Designing a minibinder against a DUF892 family protein

A surface rich in lysine, glutamate and aspartate is an awkward place to bind. Water already solvates these side chains well, and with opposite charges close together, a group that attracts one neighbor may repel the next. This is the problem posed by a largely helical site on the target, a DUF892 family protein from Lewinellaceae.

Target sequence: MANDQLTYLIQESLASMKAGGEIAKKATAEINNAASNQKLKSALEAGNKTAEQWRKRVDEALKESGGSSEPGNRIIEALYDVSTDVVKKYTDDYSRDLAIIETGQLALHYWIAAFGTMDAYAKRAGLTQTSKNMETCRKEAEQADKQHTDIALEIIESQN

Starting binder, a helical protein of 64 residues: SSEAAYNEVFELAGQAIRSKDKAEIRSLLDQIKQVAADNADILDALEKRRIQNLIDYLEERLAQ

The two are predicted to dock like this:
Amino acid sequence: MANDQLTYLIQESLASMKAGGEIAKKATAEINNAASNQKLKSALEAGNKTAEQWRKRVDEALKESGGSSEPGNRIIEALYDVSTDVVKKYTDDYSRDLAIIETGQLALHYWIAAFGTMDAYAKRAGLTQTSKNMETCRKEAEQADKQHTDIALEIIESQN
Amino acid sequence: SSEAAYNEVFELAGQAIRSKDKAEIRSLLDQIKQVAADNADILDALEKRRIQNLIDYLEERLAQ
């Protein structure tokens, strides 16, 4: 009973994360090309490769848990609607790059929370491969988040 | 593939968004429209919507 409920919650969460990954793939292709700072562009390109691995690990987790696809993710959709609005709102490179970083870090914190929750819950549900993979994804998202902050500070300092 | 076409559109879009030269923006917008038209049969509904929103934005910017 409790393991069935936990497993069902894990399956639904992973399905939402899969849908979110597909939304993010399209949105990040759009956002990355609006970035101007070269370190930011390089970090976003590296992030695309890392996100490819995240989508694969979410697919593997859905397979291990017995879950299926989910048609949407309202949280990620809203975060990336904001990101495209950022591109349209700021016409100068400085503000646009900082706004891209800000929305990127909001999205990364969704992933940090989602991966961390799946790691913890999957461990208790006996989904060993999912727990290991979600821990790896969480650490990668945390490192990307720290890198975003470092790049933002460099951009701010170079302006001054 | 639809991914390749979508990515090509948004590579051109990045150049157009960063540009301050209306002639350059117009040229890039024309290229964006051509890529979208050439690939209309393989682009999915979400891709088409995001591309159309981009086109609308660049046209509004050129009109200003």

All structures and binding effects here are computed, not measured, and may be mistaken. Each mutant is made from the best design so far, called the baseline, and compared with it. Mutations are always in the binder.

Mutant 1. With p.Glu3Gln/p.Gly14Lys/p.Glu47Arg, the binder underperforms the starting design in silico. The mutations, two in helix 1 and one in helix 3, all make it more positive. Neither version can be placed reliably on the target, so no contact explains the result and no single mutation can be blamed. The starting design remains the baseline.

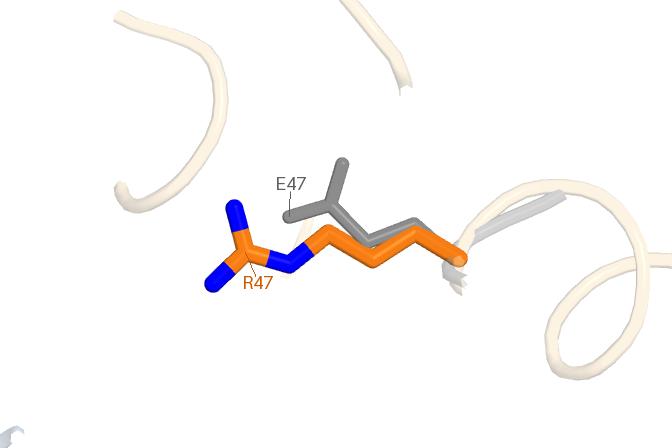
Close-up of p.Glu47Arg with the old binder laid onto the new pose, the old side chain gray and the new one orange; target residues, blue in these close-ups, are too distant to be drawn here. Throughout, dashed lines are the polar contacts of just the one model drawn; a bond that most other predictions lack is treated as absent in the text.

Mutant 2. The mutation p.Tyr6Asp underperforms in silico and is dropped. It exchanges a large aromatic ring in helix 1 for a short carboxylate. Aspartate offers little nonpolar surface and is a poor helix former, either of which might matter, but the binding geometry is uncertain both before and after.

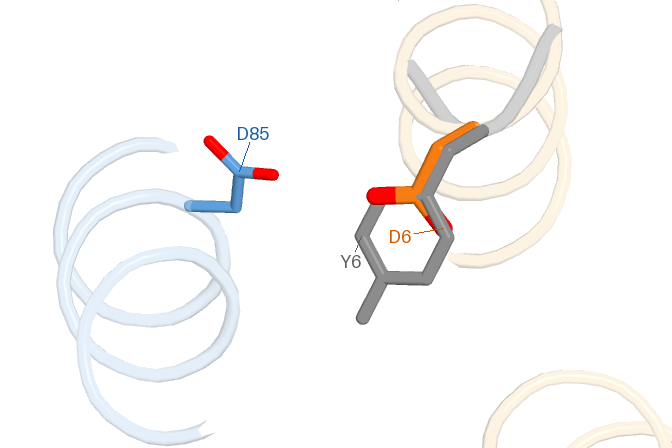
Close-up of p.Tyr6Asp with target Asp85, the old binder laid onto the new pose.

Mutant 3. In helix 3, p.Leu46Tyr outperforms the baseline in silico and is kept. The binder now has a credible position on the target, with Tyr46 resting against target Lys26. Lysine carries a run of methylene groups beneath its charged tip, and a broad ring may cover them better than leucine does.

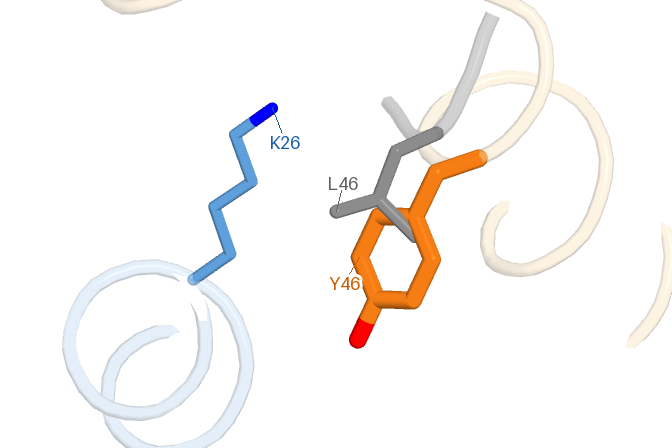
Close-up of p.Leu46Tyr beside target Lys26.

Mutant 4. The pair p.Tyr6Phe/p.Glu11Lys outperforms in silico, and both mutations enter the baseline. In helix 1, the ring at position 6 lies against target Lys26 with or without its hydroxyl, while position 11 only grazes target Asn33 whichever charge it carries. These unchanged contacts do not explain the gain, and neither mutation can be credited alone.

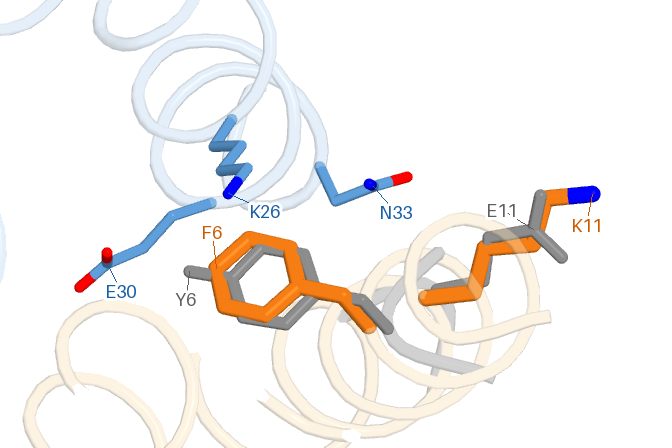
Close-up of p.Tyr6Phe/p.Glu11Lys with target Lys26, Glu30 and Asn33.

Mutant 5. Carrying p.Glu3Asn, the binder underperforms in silico. Its Glu3, near the start of helix 1, forms a salt bridge with target Lys25, whereas the shorter, neutral asparagine merely brushes Lys25 and Lys26. A new salt bridge from binder Arg50 to target Asp85 apparently does not make up for the loss. The baseline keeps Glu3.

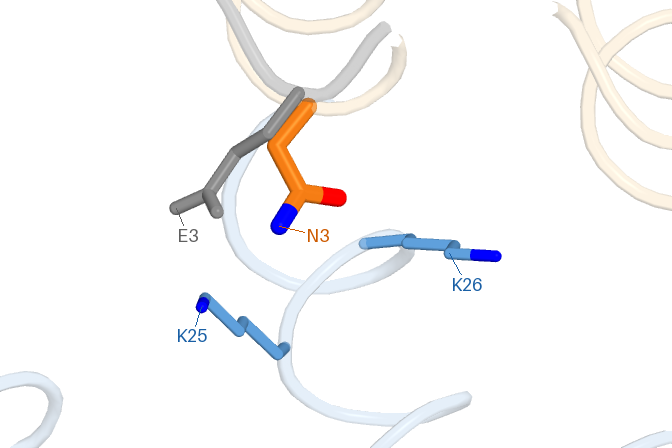
Close-up of p.Glu3Asn with target Lys25 and Lys26.

Mutant 6. The mutation p.Gly14Asp underperforms by a wide margin in silico and is discarded. Gly14 of helix 1 sits just within reach of target Asn33 and Ala34, and with aspartate there the complex has no dependable arrangement. A plausible reading is that the helices approach too closely here to accommodate a charged side chain.

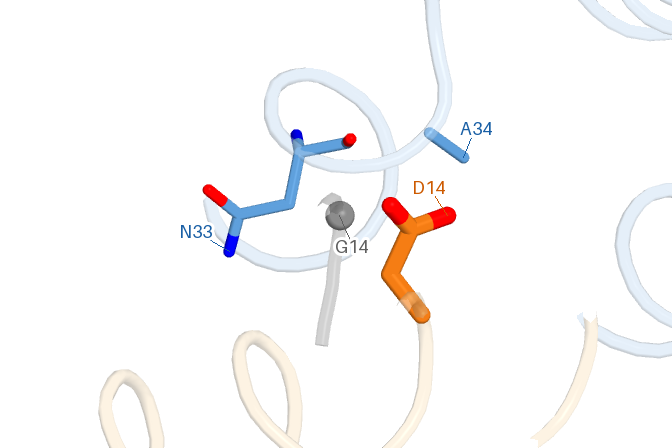
Close-up of p.Gly14Asp with target Asn33 and Ala34.

Mutant 7. Further along helix 1, p.Arg18Lys outperforms in silico and is carried forward. Both side chains donate hydrogen bonds to the backbone of target Asn33 and Ala35, and both sit near the like charge of target Lys41. Packing shifts from target Ser36 to Ala34. The compact ammonium group may fit these backbone carbonyls, at the end of a target helix, better than the wide guanidinium does.

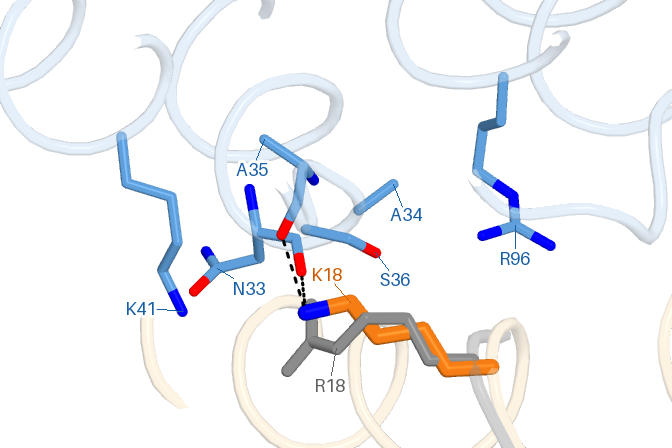
Close-up of p.Arg18Lys with target Asn33, Ala34, Ala35, Ser36, Lys41 and Arg96.

Mutant 8. With p.Phe10Met, the design outperforms in silico and becomes the baseline. Phe10 in helix 1 lies against target Glu30, while the flexible methionine reaches Ala29 as well. Binder Leu54 also settles onto Glu30, although the salt bridges from binder Arg49 to target Glu77 and from binder Arg50 to target Asp81 are lost. Closer packing seems to be worth more here than those ion pairs.

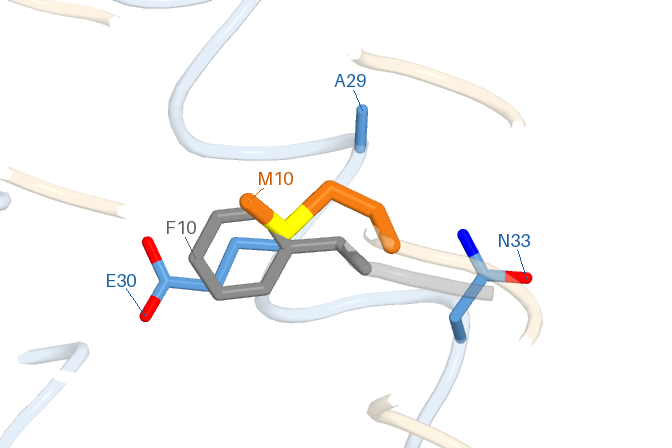
Close-up of p.Phe10Met with target Ala29, Glu30 and Asn33.

Mutant 9. The combination p.Phe6Ile/p.Lys11Pro/p.Leu54Gly severely underperforms in silico and is not kept. In the baseline, Phe6 meets target Lys26, Lys11 skims target Asn33 and Leu54 meets target Glu30; the mutant cannot be positioned with confidence. Proline interrupts helical hydrogen bonding, glycine loosens a helix, and isoleucine lacks the ring. Both interface helices may suffer, though the effects cannot be separated.

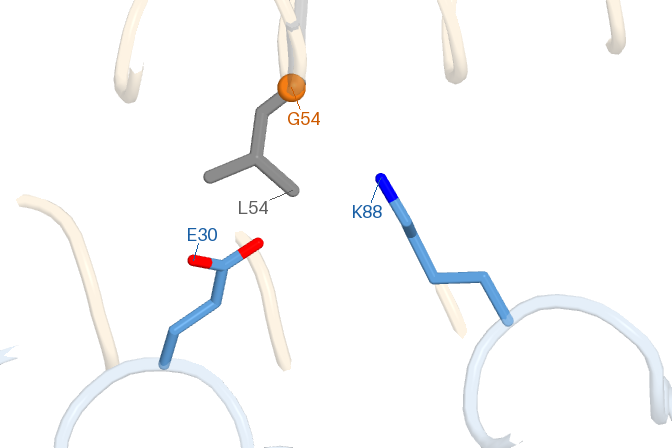
Close-up of p.Leu54Gly with target Glu30 and Lys88, the mutant laid onto the earlier design's pose.

Mutant 10. Together, p.Lys18Gln/p.Glu47Ser/p.Leu54Phe greatly underperform in silico, and the baseline stands. They replace the lysine that bonds to the backbone of target Asn33 and Ala35, the glutamate that packs and pairs with target Lys26, and the leucine beside target Glu30. No trustworthy binding geometry remains. Lost charges, a ring too bulky for its place, or both could be responsible.

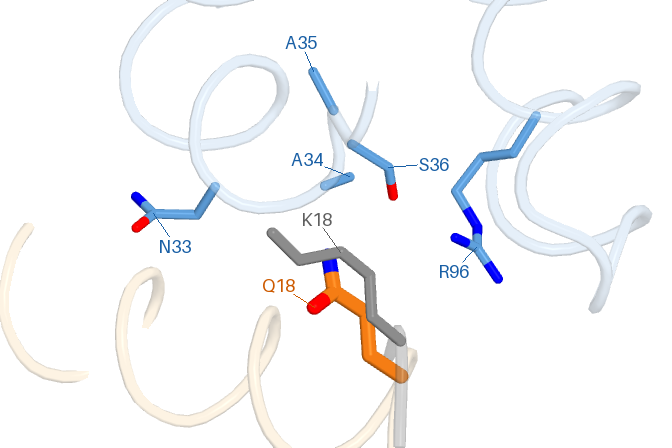
Close-up of p.Lys18Gln with target Asn33, Ala34, Ala35, Ser36 and Arg96.

Mutant 11. The mutation p.Asn53Lys roughly matches the baseline in silico. Asn53 in helix 3 makes a hydrogen bond to target Lys88, and lysine instead forms a salt bridge with target Asp85. One polar contact replaces another, apparently at similar value, so a salt bridge is not automatically an upgrade. Asn53 stays.

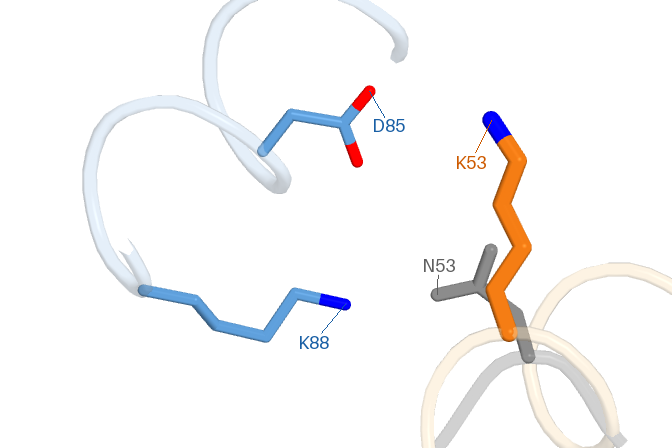
Close-up of p.Asn53Lys with target Asp85 and Lys88.

Mutant 12. At the neighboring position, p.Leu54Ser underperforms heavily in silico and is rejected. Leucine presses against target Glu30, whereas serine scarcely reaches Glu30 or Lys88. Binder Tyr46 gains packing with target Ile23, and binder Arg49 and Arg50 regain their salt bridges to Glu77 and Asp81, without rescuing the design. Position 54 appears to need nonpolar bulk, perhaps to support the binder's own helices as well as the interface.

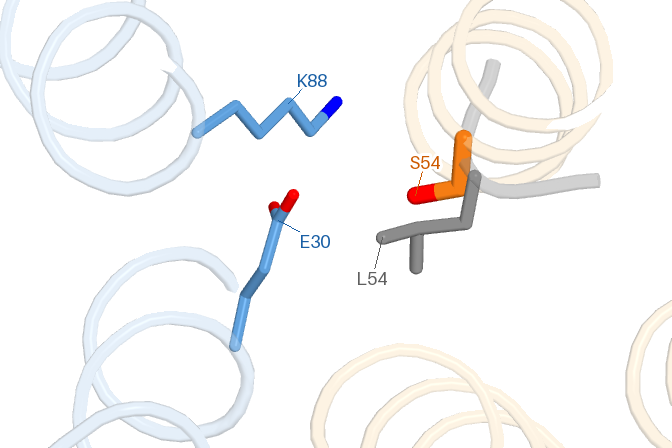
Close-up of p.Leu54Ser with target Glu30 and Lys88.

Mutant 13. The combination p.Glu3Phe/p.Phe6Tyr/p.Tyr57Phe outperforms in silico, and all three mutations join the baseline. Phe3 gives up the salt bridge to target Lys25 and spreads over Lys25, Lys26 and Ala29. The restored Tyr6 keeps the packing on target Lys26 and adds a hydrogen bond to its backbone. In helix 3, Phe57 loses the hydrogen bond to the backbone of target Lys88 but lies against both Lys88 and Lys89. Elsewhere, binder Tyr46 gains contact with target Ile23 and Glu77, binder Arg49 pairs with Glu77, and binder Arg50 lets go of target Thr84. Wider aromatic cover of the lysines may explain the gain, but no mutation is isolated.

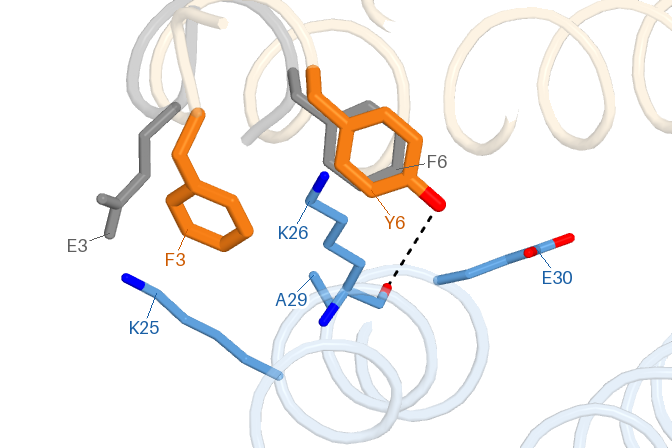
Close-up of p.Glu3Phe/p.Phe6Tyr with target Lys25, Lys26, Ala29 and Glu30.

Mutant 14. In the loop after helix 1, p.Lys20Phe underperforms in silico, so Lys20 is retained. Phenylalanine turns a glancing contact with target Thr91 into real packing. Meanwhile, binder Arg50 gains a hydrogen bond to target Thr84 and loses its packing on Glu30. The contacts give no clear cause, although a ring at this peripheral position may be left largely exposed to water.

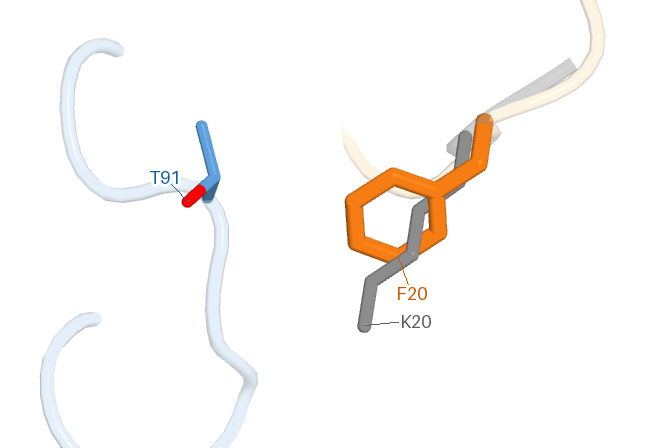
Close-up of p.Lys20Phe beside target Thr91.

Mutant 15. With p.Phe57Glu, the binder strongly underperforms in silico, and Phe57 stays. A carboxylate might seem a natural partner for target Lys88 and Lys89, yet it hardly reaches Lys88, where the ring covers both. Binder Tyr6 also loses its hydrogen bond to target Lys26, and binder Tyr46 and Arg50 lose packing on target Glu77 and Glu30, respectively. The ring probably helps to seat the whole binder.

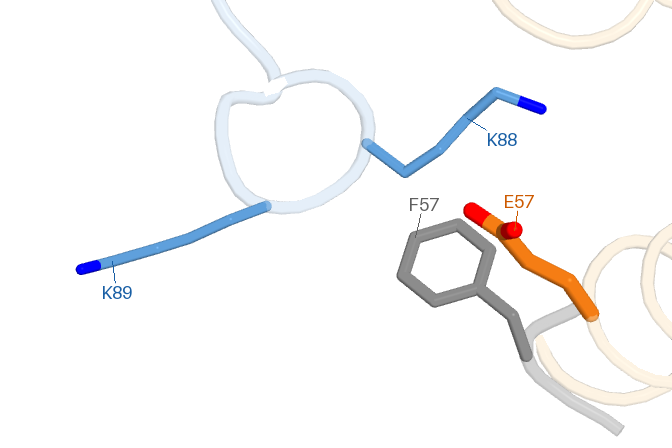
Close-up of p.Phe57Glu with target Lys88 and Lys89.

Mutant 16. The mutation p.Met10Gln performs about level with the baseline in silico and is not adopted. Glutamine lies against target Ala29 and Glu30 as methionine does, suggesting that length and flexibility count for more here than the sulfur. Binder Leu54 loses its packing on Glu30 at no evident cost, a hint that the value of that leucine goes beyond this contact.

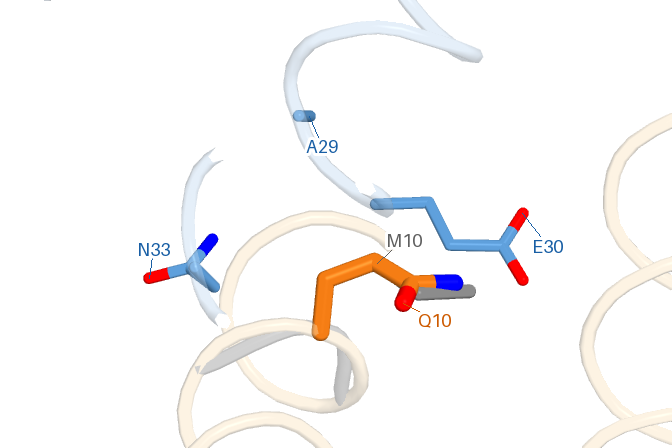
Close-up of p.Met10Gln with target Ala29, Glu30 and Asn33.

Mutant 17. The reversion p.Tyr46Leu underperforms in silico, leaving Tyr46 in place. Leucine still meets target Ile23 and Lys26 but no longer reaches Glu77. Binder Ile17 loses its packing on target Arg96, and binder Arg50 gains contact with target Ala27 while losing its packing on Glu30 and its salt bridge to Asp85. As in mutant 3, the larger ring seems to fill this position better.

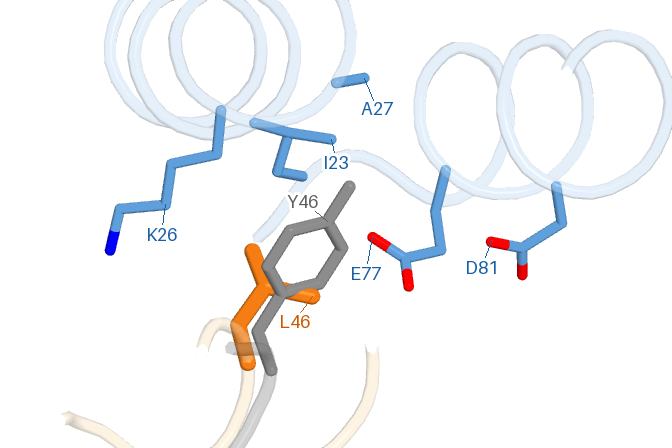
Close-up of p.Tyr46Leu with target Ile23, Lys26, Ala27, Glu77 and Asp81.

The best design overall is mutant 13, which differs from the start by p.Glu3Phe/p.Phe10Met/p.Glu11Lys/p.Arg18Lys/p.Leu46Tyr/p.Tyr57Phe. It far outperforms the starting design in silico, and its interface is predicted with confidence.

Final binder: SSFAAYNEVMKLAGQAIKSKDKAEIRSLLDQIKQVAADNADILDAYEKRRIQNLIDFLEERLAQ

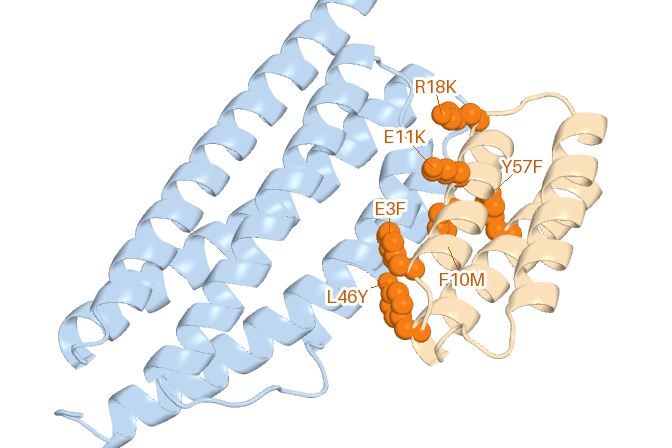
The whole final complex, with the target pale blue, the binder pale orange and the side chains that differ from the start shown as orange spheres.

For all the charge on this target, the predictions favor a binder that lays aromatic rings against its lysines. Binder Phe3, Tyr6 and Tyr46 gather around target Lys26, and binder Phe57 covers target Lys88 and Lys89. Single mutations support the rings at 46 and 57 most directly, while the exact choices at 3 and 6 rest on combined changes. The models also prefer a long, flexible side chain at binder position 10, either methionine or glutamine, along with leucine at 54 and glycine rather than aspartate at 14.

Polar contacts complete the modelled interface. Lysine is favored over arginine at binder position 18, facing the backbone of target Asn33 and Ala35. Binder Asp44 and Glu47 pair with target Lys26, while binder Arg49 and Arg50 between them engage target Glu30, Glu77, Asp81 and Asp85, although none of these four binder residues is tested alone. Binder position 53 accepts asparagine or lysine.

The predictions disfavor acids at binder positions 6, 14 and 57, a small residue at 54, phenylalanine at loop position 20 and, less certainly, helix-breaking residues. Above all, they favor keeping well-fitted nonpolar side chains, whose loss extra salt bridges do not appear to repay.